Mutating a minibinder against a bacterial translational machinery protein

The surface covered by the binder lies toward the C-terminal end of the target chain, a translational machinery protein from Pseudobdellovibrionaceae. There a largely aliphatic strand lies beside a helix bearing aromatic and charged side chains. The binder is a helical miniprotein of 63 residues. Every structure described here, and every effect on binding, was predicted by computer and not measured.

Target sequence: MKNVIVWLDSKEAFVFALKTTGTEKLHLKKESINHHRRHKKDIHVDSNAEHYYHELALRLNGTDRLLLLGPGLSKTHFKNYLETHDANGLAKKIIAVVSLEHVTENQILAAGHKCFKEYDLFHDSI

Starting binder: SPPFERAAARLARFFKKNKSLKEKDLDHKAFEKILALQQEYGLSDDQAEELLAFYKILKKAAQ

In silico complex, binder last:
Amino acid sequence: MKNVIVWLDSKEAFVFALKTTGTEKLHLKKESINHHRRHKKDIHVDSNAEHYYHELALRLNGTDRLLLLGPGLSKTHFKNYLETHDANGLAKKIIAVVSLEHVTENQILAAGHKCFKEYDLFHDSI
Amino acid sequence: SPPFERAAARLARFFKKNKSLKEKDLDHKAFEKILALQQEYGLSDDQAEELLAFYKILKKAAQ
Repeated sequence: MKNVIVWLDSKEAFVFALKTTGTEKLHLKKESINHHRRHKKDIHVDSNAEHYYHELALRLNGTDRLLLLGPGLSKTHFKNYLETHDANGLAKKIIAVVSLEHVTENQILAAGHKCFKEYDLFHDSI
Repeated sequence: SPPFERAAARLARFFKKNKSLKEKDLDHKAFEKILALQQEYGLSDDQAEELLAFYKILKKAAQ
């Protein structure tokens, strides 16, 4: 069972893969496109956001249960991205999308462990 | 406890609004709603577990 926590905002994502031997960590930053090379139609497409979500989704391949955390709308936008671009059913692995402000790594891990514990309790009681 | 009672009322309204969903989809949305209500009303983990139990009662009553 591969449980993964992602905390993200519009600029960066922190990925924590929870294992019995410890936590694997990854930090992904949103890349910028060089505006001097842009075509005139770029104003109608947020290609930076789609590239960011695409790269994040590639790093989540093989996830069994996915928890999305963050302070703003990016966690919801990423869920929507997965629902519309999802190969291999990653969107269906999302157990919850939960608000979490900018906090420390330990606070993100604590929130994630709590959410996975509550998810297990929910399924045991229904 | 007014915070818990308000959260439970919100969950009941949520259930009534969404009871036509397939059970699996309803269960998923209910779990997210309970987490959101716990956060909004500052509920303890024990109170969130009470909301989970209340959701089970709502489902059984609707059968």

Each mutant was made from, and compared with, the best design so far, called the reference. The first reference was the starting binder, which could not be placed reliably on the target.

1. The mutation F31W enlarged an aromatic residue in binder helix 2 that had no dependable contacts to assign. The mutant ranked lower and was discarded. Its position on the target was also uncertain, so no contact explained the decline.

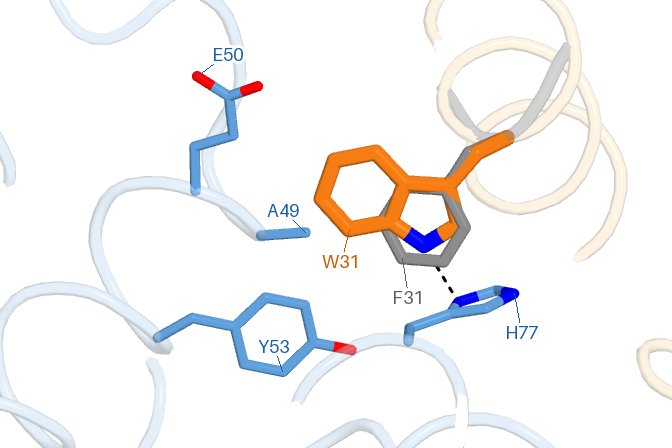
F31W beside target A49, E50, Y53 and H77, with the old binder overlaid on the new pose; the old side chain is gray, the new one orange and target residues blue. These views use one predicted model apiece and draw its polar contacts as dashes; some don't hold up in repeat predictions, and the text doesn't count them.

2. K56Q replaced a lysine in binder helix 3, likewise without known partners, with a neutral amide. This was a poorer predicted binder, and the starting design remained the reference. With neither design reliably docked, the cause stayed unclear.

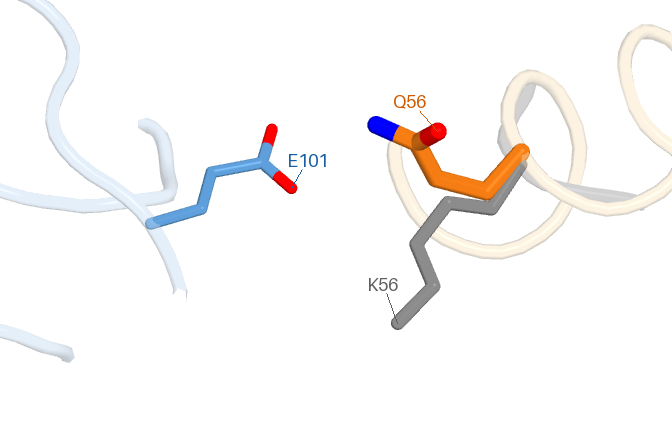
K56Q and target E101, with the old binder overlaid on the new pose.

3. L52F put an aromatic ring in helix 3, where the leucine had no established contacts. The mutant ranked higher and became the reference. It adopted a credible pose, with F52 resting against target F122. Contact between the two rings probably helped to settle the binder on the target helix.

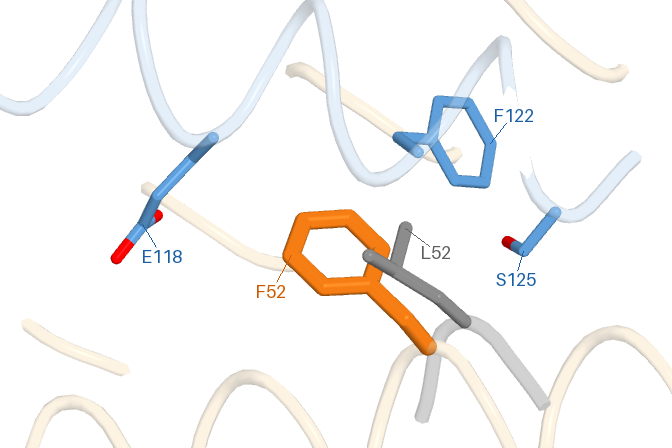
L52F with target E118, F122 and S125.

4. F31Y and L35A were made together in helix 2. F31 had nestled among target A96, E118, Y119 and F122, while L35 had grazed target A96, V98, K114 and C115. The pair ranked far lower and was dropped. No reliable pose remained. Burying a hydroxyl or removing nonpolar bulk could have been responsible, but the two effects were not separated.

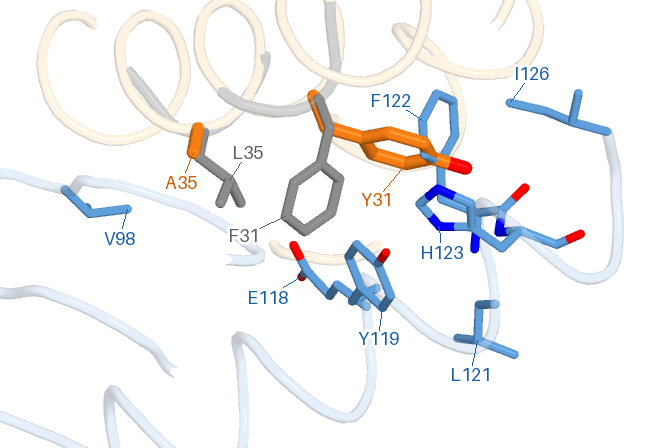
F31Y and L35A overlaid on the earlier pose, with target V98, E118, Y119, L121, F122, H123 and I126.

5. K59V introduced a short, branched side chain in helix 3, where the lysine had only brushed target I126. The result was a far poorer predicted binder, so K59 stayed. The mutant could not be docked with confidence. So light a contact hardly explained this; the lysine's charge, length or greater preference for helices may have mattered.

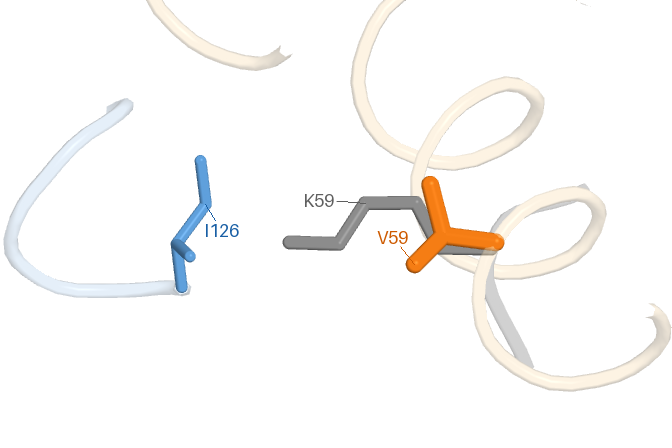
K59V overlaid on the earlier pose, with target I126.

6. E32F in helix 2 was combined with D45E in helix 3. E32 had lain against target A96 and hydrogen-bonded to the backbone of target V97, while D45 had contacted target K114. The mutant ranked far lower and was set aside. Its placement became uncertain. A phenylalanine side chain cannot make that hydrogen bond, a plausible cause, although D45E may have contributed.

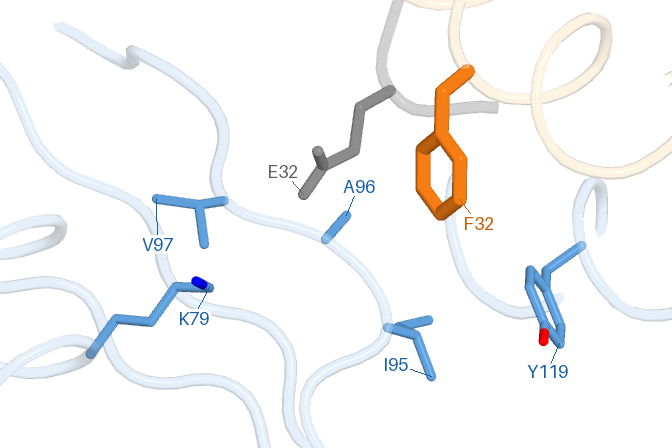
E32F with target K79, I95, A96, V97 and Y119.

7. R13A in helix 1 accompanied H28Q in helix 2. R13 had no persistent contact with the target, whereas H28 had hydrogen-bonded to the target backbone at I94 and I95. This mutant was a far better predicted binder, and both mutations were carried forward. A13 stayed out of contact, Q28 lightly touched target I94, I95 and A96, and binder D45 lost its packing against target K114. These contacts did not account for the gain, and neither mutation could be credited alone.

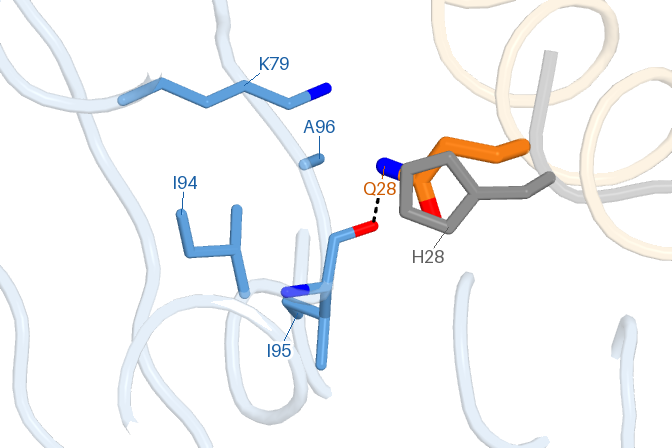
H28Q with target K79, I94, I95 and A96.

8. Q28D placed a shorter, acidic residue where the glutamine had skimmed target I94, I95 and A96. It ranked far lower, and Q28 was retained. The binder no longer had a trustworthy pose. Unlike histidine and glutamine, aspartate cannot donate a side-chain hydrogen bond, so it may have been a poor partner for backbone carbonyls in this target loop.

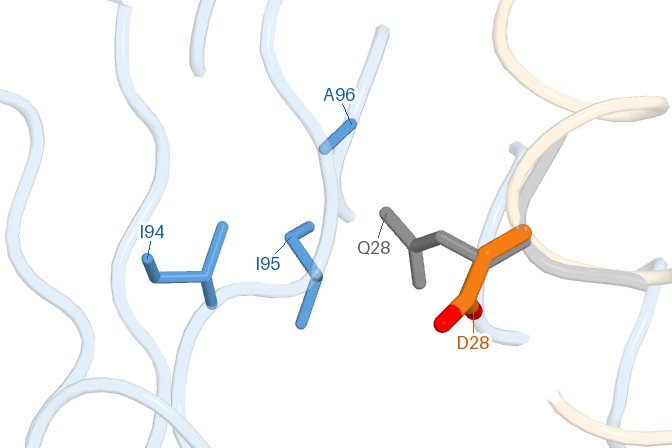
Q28D overlaid on the earlier pose, with target I94, I95 and A96.

9. D45R and Y55D both altered helix 3. D45 had sat near the like charge of target E118, and Y55 had leaned on target F122. A far poorer predicted binder resulted, and neither mutation was kept. Its docking was unresolved. Trading a ring for a carboxylate beside F122 may have outweighed any relief of repulsion, though the arginine could itself have been unfavorable near target K114.

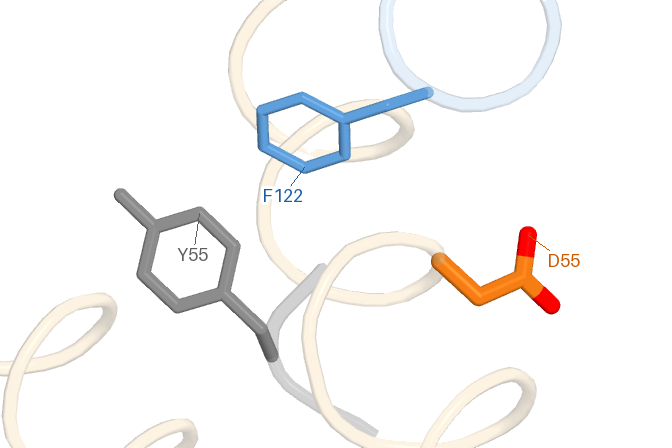
Y55D overlaid on the earlier pose, with target F122.

10. E49V and K56R were also in helix 3. E49 had pressed against target E118, acid against acid, and K56 had just reached target S125. The mutant ranked higher and became the reference. V49 grazed target L121, and R56 lay against target S125 and I126. Binder F52 also gained packing with target L121, and binder Y55 with target I126. Reduced repulsion and fuller coverage of the target's terminus were both plausible reasons.

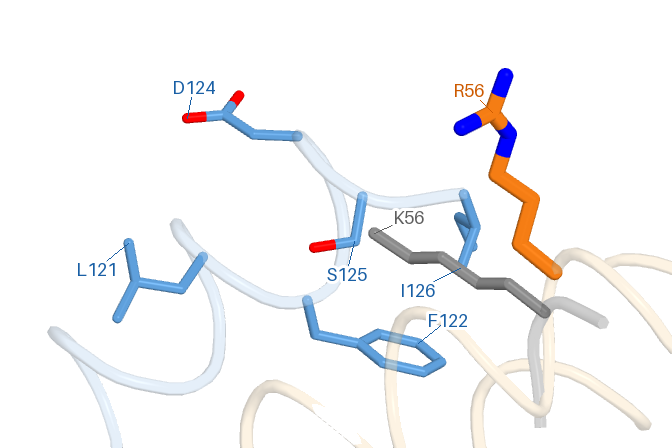
K56R with target L121, F122, D124, S125 and I126.

11. E32Q removed the charge, but kept the shape, of the glutamate that contacted target A96 and bonded to the V97 backbone. The mutant ranked far lower and was discarded. Q32 still met A96, but the hydrogen bond vanished. Binder F31 exchanged target A96 for I95, binder D27 left target F122, and binder Q38 lost a hydrogen bond to target K114. The carboxylate probably anchored helix 2 by accepting a backbone hydrogen bond better than an amide could.

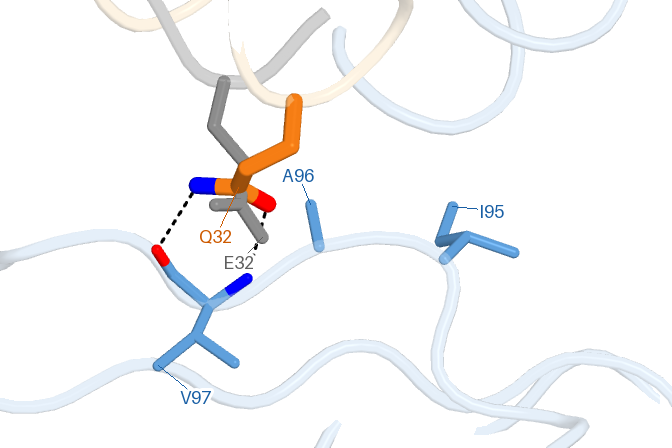
E32Q with target I95, A96 and V97.

12. D27W put a large ring system in helix 2, where the aspartate had rested on target F122 and I126. The ranking was essentially unchanged, and the reference stood. In a shifted pose, W27 hydrogen-bonded to the backbone of target I95 and contacted target E118, Y119, F122 and H123. Binder F31 left E118, Y119 and F122 for target V98, while binder L26 reached F122 and binder D45 reached target K114. Tryptophan seemed to take over the site of F31, exchanging contacts without net benefit.

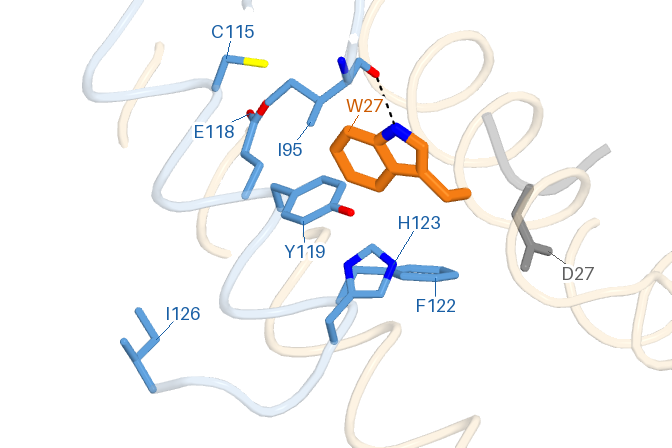
D27W with target I95, C115, E118, Y119, F122, H123 and I126.

13. Q28R was paired with F52M. In this reference, Q28 hydrogen-bonded to the backbone of target I94, and F52 sat against target E118, L121 and F122. The mutant was a far poorer predicted binder and was dropped. No dependable pose emerged. Loss of the ring that had helped in mutant 3 was a likely cause, but arginine might also have fitted badly at the target loop.

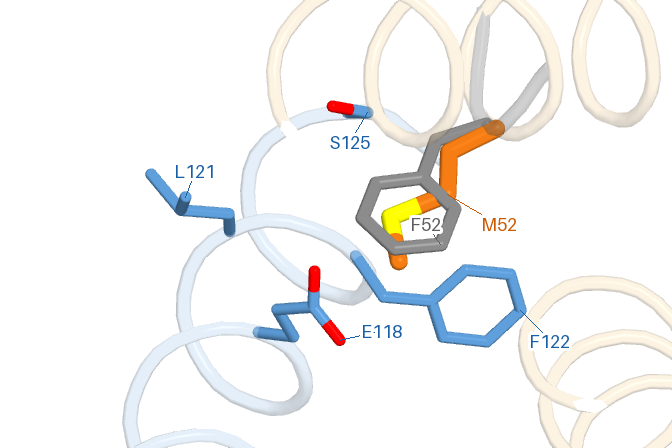
F52M overlaid on the earlier pose, with target E118, L121, F122 and S125.

14. K59S put a small polar residue in place of the lysine that brushed target I126. It ranked far lower, leaving the reference unchanged. S59 made no lasting contact, the binder moved, and its D27 and Y55 both lost I126. Since valine had also fared badly, a long, positive, helix-favoring residue may have supported this end of the interface indirectly.

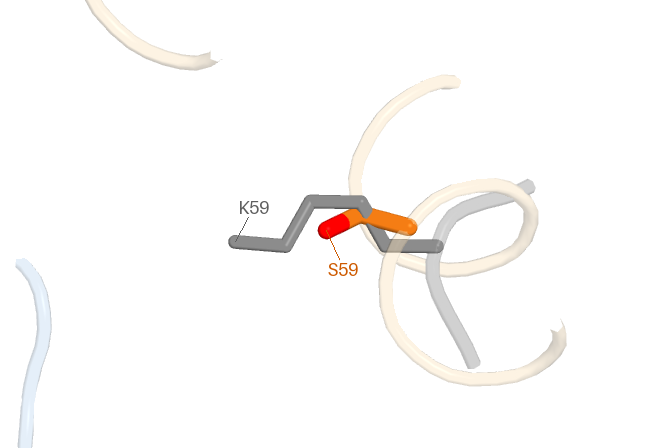
K59S with the old binder overlaid on the new pose and no target residue near enough to draw.

15. L35V shortened a helix 2 residue that had made glancing contact with target V98, C115 and E118. This was a better predicted binder and became the reference. V35 packed against V98, although binder Q38 lost its hydrogen bond to target K114. Valine probably fitted the strand more snugly than leucine while keeping nonpolar bulk that alanine lacks.

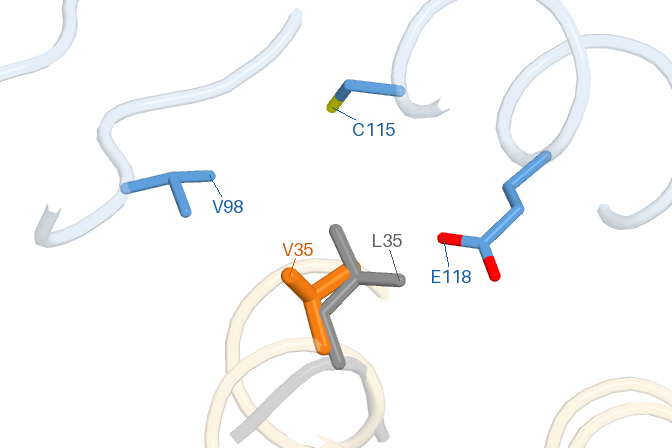
L35V with target V98, C115 and E118.

16. E50G removed a helix 3 side chain that had no regular contact with the target. The mutant ranked lower and was not kept. G50 made no regular contact either, but binder E32 lost its bond to the backbone of target V97. Glycine may have loosened the helix and disturbed the interface from a distance.

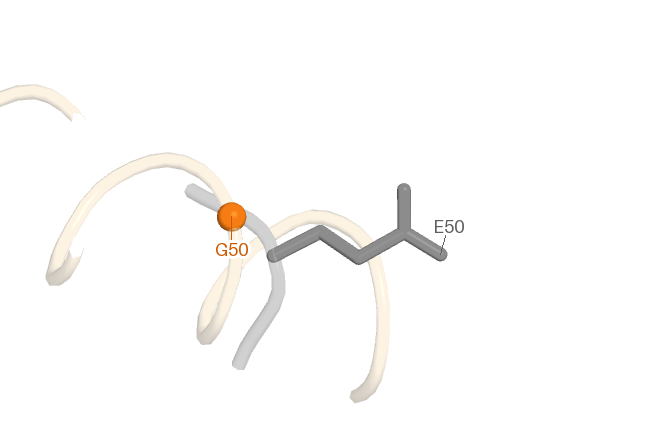
E50G, with no target residue near enough to draw.

The best design was mutant 15, carrying R13A, H28Q, L35V, E49V, L52F and K56R. It ranked far higher than the starting binder, and its interface was predicted with confidence.

Final binder: SPPFERAAARLAAFFKKNKSLKEKDLDQKAFEKIVALQQEYGLSDDQAVELFAFYRILKKAAQ

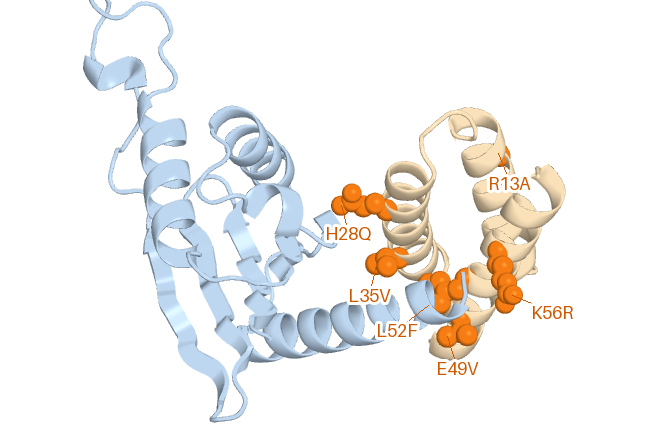
The final complex, with the target pale blue, the binder pale orange and side chains that differ from the start as orange spheres.

The predictions favored aromatic binder residues around target F122: F31, F52 and Y55, joined by the aliphatic I34. Of these, F52 had the clearest support from a single mutation. Along the target strand and adjoining loop, they favored a compact nonpolar V35 against target V98, and polar side chains bonding to the backbone. Binder Q28, a neutral amide, met target I94; the carboxylate of binder E32 met target V97; and binder Q39, never varied, met target S99.

At the margins, binder D45 formed a salt bridge with target K114 despite the nearby E118. A nonpolar residue at binder position 49 and an arginine at 56, the latter against target I126, were favored as a pair. The predictions argued against aspartate at binder position 28, loss of the carboxylate at 32, short replacements for K59, and glycine at 50 within helix 3.